User: The target is a GNAT family N-acetyltransferase: MEGRVRPATSHDAAAISRVVIAALRESNSQDYSPDVIAQVERSFAPEVVCALLDQRKVFVAMRGENITGTASLDRDVVRSVFVDPAYQGCGIGRQLMDVIHATAASAGLGALRVPSSVTAEKFYAALGYRKIRDAFHGTERTIVMEKLL
The starting minibinder is: DDDDEEEEEEEAMSEEAQQILNEAFEQFRERAIEAESDEERRELKKEAQRSAMEAFEERGFSPKIVAKFRKQLRAMIFIFLFQLENSPLFLDNQ

The predicted pose of the binder on its target:
């Protein structure tokens, strides 16, 4: 069940938006009202994705013609790693991160950082990241992790 | 009568407060996308919250309305930044 990973283009913006919105719903629907979720979902429209494509090296994972995941590299920071909830458990996240690591190494980066969720920490640890600090956003904890390249 | 007029006035004030909140969030969103660091985004968050509260004070909304929409703006900013900057849950079976 291996997908292909390629750089994103502006033509992918709508599909990437759909994946991000699906992940947003999966992560937040139990903690926040539908009105809050709906308002934030509208803020991840395809034009936001286009702006991020201009700022970051963005990749998409493909299964056939369908985009099933995305990840981005913002200089030396891994950001916005999302896998469509319907396709989790298929190795897509690892495939995206393999391309991120190769891209960073080719760019001569000595290390990568990722602001991980608590639930994603084990995934990044298996890829050679180690925790370097906690970052708090109110009561929410982000685990900043680092991988030496 | 009186109940209907009070409900319409309260609904109108809530709609106006919602519009102010949406504008503050939109300005935050646009600048946060262009920000180069997490620290810059944190400062933009503070600015958006301050700007919305100043607008509410200028309009003279009740403390109840202000507290409601302050909480809503905080939630919207948190969710947006979490999705913009963080990694989502991955299943551990590959």
């Amino acid at each position: 069940m291996e997908g292909r990973v390629r750089p994103a283009t502006s033509h992918d913006a709508a599909a990437i938006s759909r994946v991000v919105i699906a992940a947003l719903r999966e992560s937040n629907s139990q903690d926040y009202s539908p009105d809050v979720i709906a308002q934030v979902e509208r803020s991840f429209a395809p034009e936001v994705v286009c702006a991020l494509l201009d700022q970051r090296k963005v990749f998409v994972a493909m299964r056939g013609e369908n985009i099933t995941g995305t990840a981005s590299l913002d200089r030396d920071v891994v950001r916005s790693v999302f896998v469509d909830p319907a396709y989790q458990g298929c190795g897509i996240g690892r495939q995206l991160m393999d391309v991120i690591h190769a891209t960073a190494a080719s760019a001569g980066l000595g290390a990568l950082r990722v602001p991980s969720s608590v639930t994603a920490e084990k995934f990044y640890a298996a890829l050679g990241y180690r925790k370097i600090r906690d970052a708090f956003h109110g009561t929410e904890r982000t685990i900043v992790m680092e991988k030496l390249l | 009568d009186d109940d209907d007029e009070e409900e319409e006035e309260e609904e109108a004030m809530s709609e106006e407060a919602q519009q102010i909140l949406n504008e503050a969030f939109e300005q935050f969103r646009e600048r946060a996308i262009e920000a180069e660091s997490d620290e810059e985004r944190r400062e933009l968050k503070k600015e958006a919250q301050r700007s919305a509260m100043e607008a509410f004070e200028e309009r003279g909304f009740s403390p109840k309305i202000v507290a409601k929409f302050r909480k809503q703006l905080r939630a919207m900013i948190f969710i947006f930044l979490f999705q913009l900057e963080n990694s989502p849950l991955f299943l551990d079976n590959q």
Where do they meet?

Advisor: The binder's third helix lies along the target's Y32, V40 and F44, and the following loop reaches the target's V81 and Y124. Its first helix meets the target's S43, and its second the target's R79. All structures and outcomes here are predicted, with no binding measured.

User: What happens with the binder swaps F to G at position 25 and E to D at 36?

Advisor: The design ranks worse and has no reliable placement. F25, in the first helix, rests on the target's S43, while E36 only grazes the target's R75. Glycine removes the ring and may loosen the helix, but either swap could be responsible.

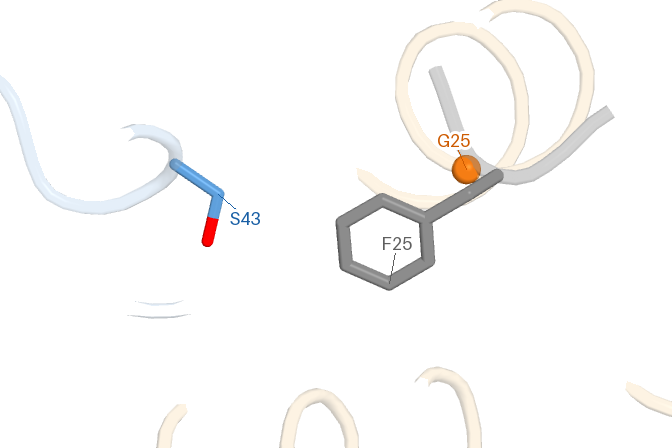
F to G at 25 near the target's S43, overlaid on the earlier pose, with old side chains gray, new ones orange and target residues blue. In every panel, a dashed line is a polar contact in that particular model; the discussion ignores those that don't recur across predictions.

User: And N to Y at 22, I to S at 79, F to H at 82 and E to A at 85?

Advisor: Worse, with the pose uncertain. The binder's I79 nestles among the target's L24, N28, Y32 and V40, which small, polar serine probably fills poorly. The swaps also disturb contacts with the target's Q39 and S117.

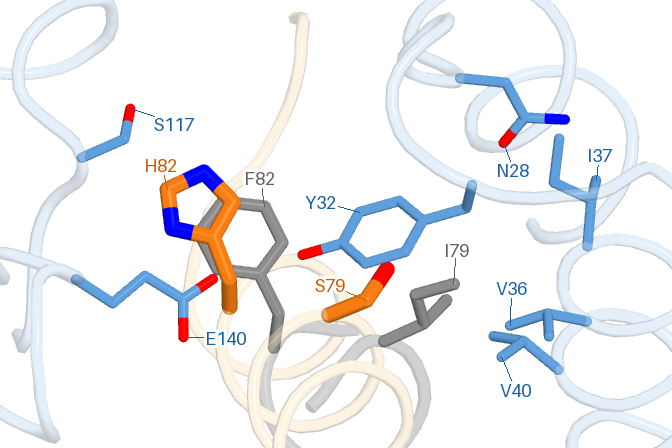
I to S at 79 and F to H at 82, with the target's Y32, V40 and S117.

User: What about D to L at 38 and F to Y at 78?

Advisor: This pair ranks worse, without a dependable pose. Leucine cannot keep D38's salt bridge to the target's R79, and tyrosine adds a hydroxyl to a ring lying against the target's H137 and E140.

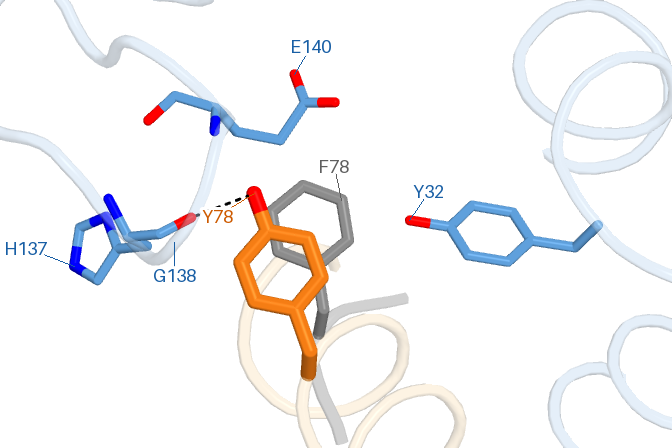
F to Y at 78, beside the target's H137 and E140.

User: Q to K at 18 and P to G at 88?

Advisor: It ranks better and becomes the running best. Position 18 hardly reaches the target either way. P88 leans on the target's V81 and F82, whereas G88 hydrogen-bonds through its backbone to the target's V81 and S117. The binder's S87 also pairs with the target's S117 backbone. Glycine's flexibility and free amide hydrogen plausibly let the loop settle.

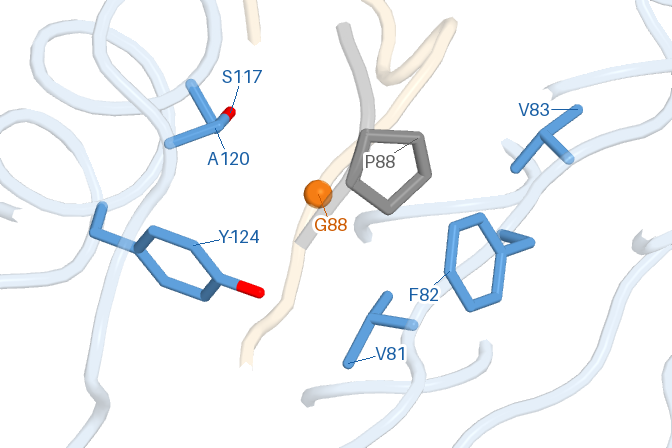
P to G at 88, with the target's V81, F82 and S117.

User: F to I at 78, I to R at 79, L to M at 89 and F to A at 90?

Advisor: The result is worse, and the placement unclear. Arginine brings charge to the target's largely nonpolar L24, Y32 and V40, and alanine removes a ring touching the target's A23 and V83. Either might hurt, though neither is tested alone.

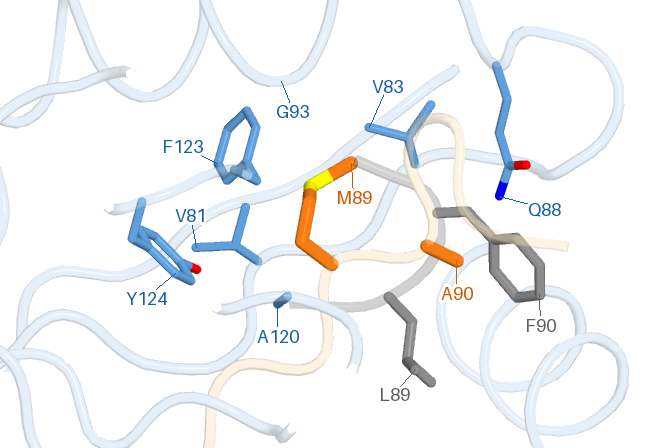
L to M at 89 and F to A at 90, with the target's V81, V83 and F123.

User: R to S at 42, alone?

Advisor: The ranking is about level, so the running best stays. R42, in the second helix, just brushes the target's H137, and serine makes no lasting contact. This position seems to contribute little here.

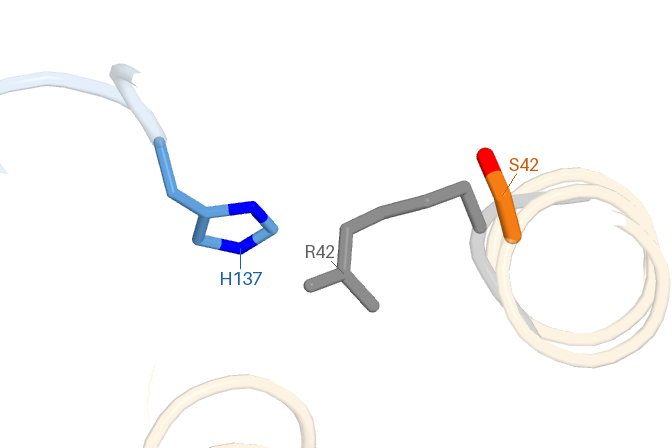
R to S at 42, near the target's H137.

User: D to N at 38 and L to F at 89?

Advisor: These rank worse, leaving no trustworthy pose. Asparagine keeps aspartate's shape but lacks the charge for the target's R79. Phenylalanine may also crowd the target's A23, S27 and F82, where L89 sits.

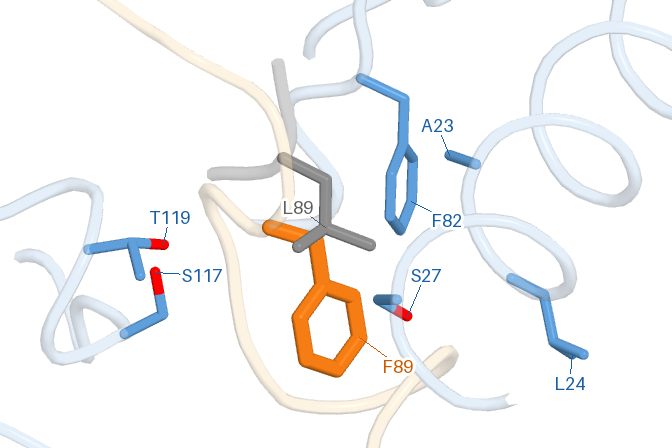
L to F at 89, among the target's A23, S27 and F82.

User: L to G at 89 and F to K at 90?

Advisor: Far worse, and the binder's placement is unresolved. Two neighboring hydrophobic side chains, both against the target's A23 and S27, go at once. Their separate effects are unknown.

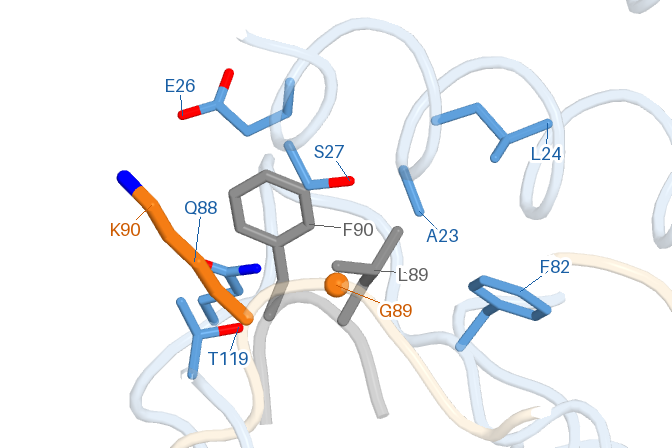
L to G at 89 and F to K at 90, near the target's A23 and S27.

User: F to S at 25 and L to T at 91?

Advisor: This also ranks far worse, with no reliable pose. L91 touches the target's V81, F123 and Y124, and threonine is shorter. The ring at 25 is lost again too, which may be the real cost.

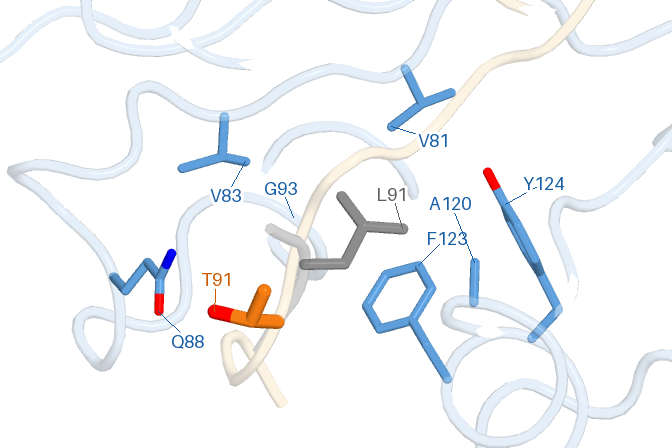
L to T at 91, overlaid on the earlier pose, with the target's V81, F123 and Y124.

User: I to L at 79 and L to N at 91?

Advisor: Better, giving a new running best. L79 keeps isoleucine's contacts with the target's L24, Y32 and V40. N91 meets the target's Q88 with a backbone hydrogen bond, while the binder's F90 leaves the target's A23, E26 and S27 for F123. The ring may take over L91's role, so leucine there appears dispensable.

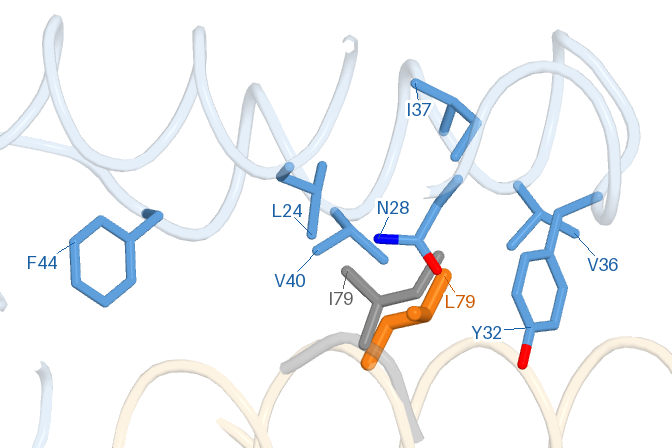
I to L at 79, among the target's L24, Y32 and V40.

User: S to Y at 87 and Q to D at 94?

Advisor: The design ranks worse. Tyrosine keeps backbone pairing with the target's P115 and S117 but loses serine's hydrogen bonds to the target's V78 and S80 backbone, perhaps through bulk. D94 gains a bond to the target's G91, apparently without compensating.

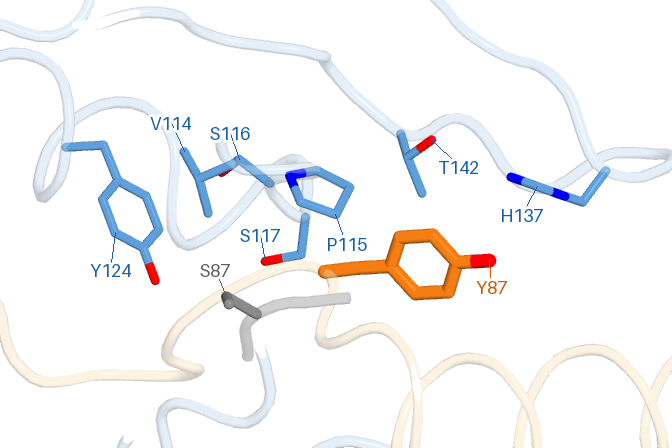
S to Y at 87, near the target's P115, S117 and Y124.

User: Q to M at 83?

Advisor: This single swap ranks better and is carried forward. Methionine keeps glutamine's contacts with the target's V20, L24 and F44 and its backbone bond to S80, and adds the target's V40. A nonpolar side chain of similar length probably suits this greasy pocket better than an amide.

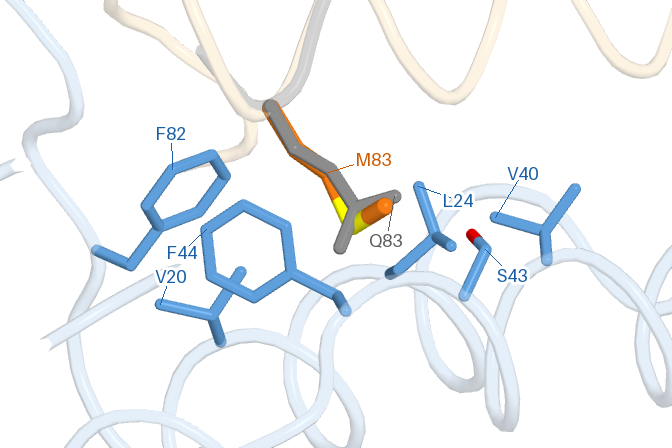
Q to M at 83, with the target's V20, L24, V40 and F44.

User: K to S at 64, A to D at 75, N to K at 86 and L to G at 89?

Advisor: Together they rank better, and all join the running best. K86 gains a salt bridge to the target's E140 and backbone pairing with V81. The binder's R42 also bridges to that glutamate, and its G88 pairs with the target's V83. D75 adds the target's V36, while position 64 stays off the interface. G89 loses leucine's contact with the target's F82, so that side chain seems unnecessary here. No one swap can be credited.

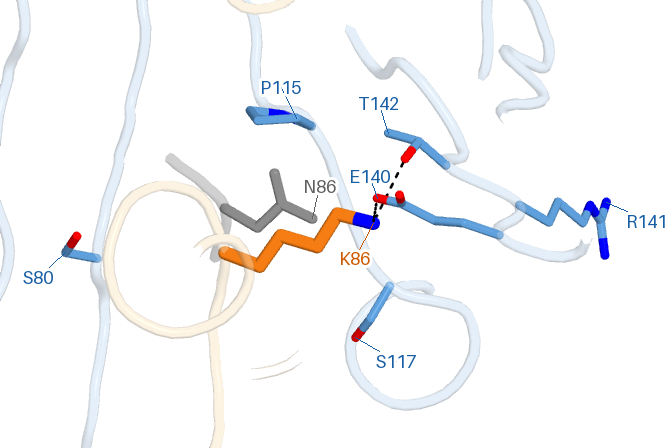
N to K at 86, with the target's S80, E140 and T142.

User: F to K at 78 and L to F at 84?

Advisor: That ranks worse. F78 lies against the target's Y32 and E140, whereas lysine only skims Y32 and forms no salt bridge. F84 keeps the target's L52 and adds V48, so the lost ring at 78 is the likelier cause.

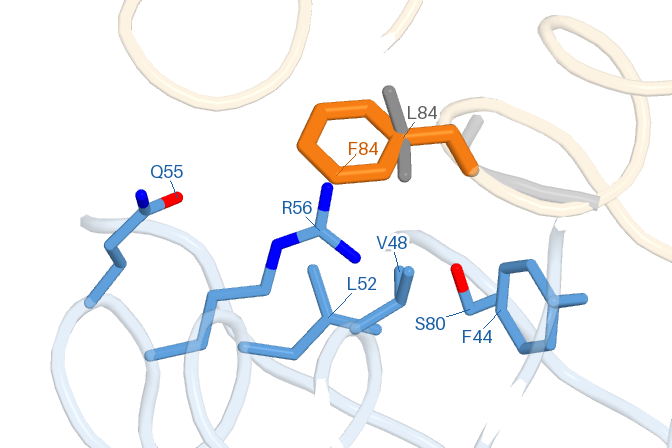
L to F at 84, with the target's V48 and L52.

User: F to H at 25 and E to I at 85?

Advisor: Worse, so neither is kept. Histidine scarcely reaches the target's S43. I85 removes a like charge near the target's E140 and contacts its R79, but the binder's R42 loses its salt bridge and K86 its pairing with the target's V81. These losses may outweigh the gains.

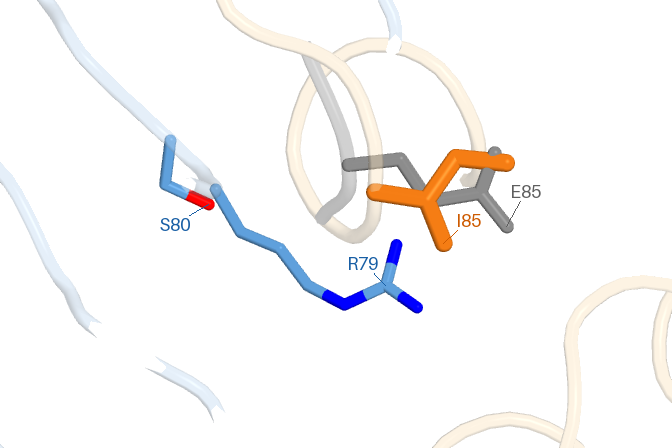
E to I at 85, beside the target's R79 and S80.

User: Which design is best overall?

Advisor: The one from step 13, which ranks far better than the start and has a confidently predicted interface: DDDDEEEEEEEAMSEEAKQILNEAFEQFRERAIEAESDEERRELKKEAQRSAMEAFEERGFSPSIVAKFRKQLRDMIFLFLFMLEKSGGFNDNQ

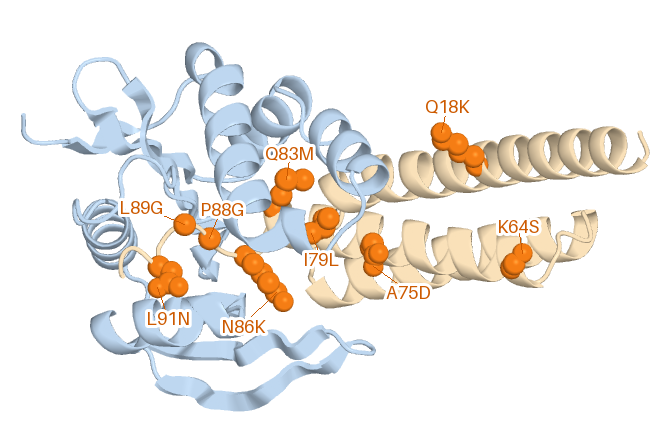
The final complex, target pale blue and binder pale orange, with changed side chains as orange spheres.

User: What does this target want from a binder?

Advisor: The predictions favor a hydrophobic face on the binder's third helix, with M76, L79, F80 and especially M83 covering the target's surface around V40 and F44. They also favor a loop that pairs with the target's backbone at S80, V81 and V83, using K86 and a flexible G88, with a small S87 between them and F90 against the target's F123. Positive charge appears to suit the target's E140, and the binder's D38 its R79.

They lean against losing phenylalanine at binder positions 25, 78 or 90, removing the charge at 38, placing polar residues at 79, or adding bulk at 87. Each of those comes with other swaps, so these cautions remain inferences.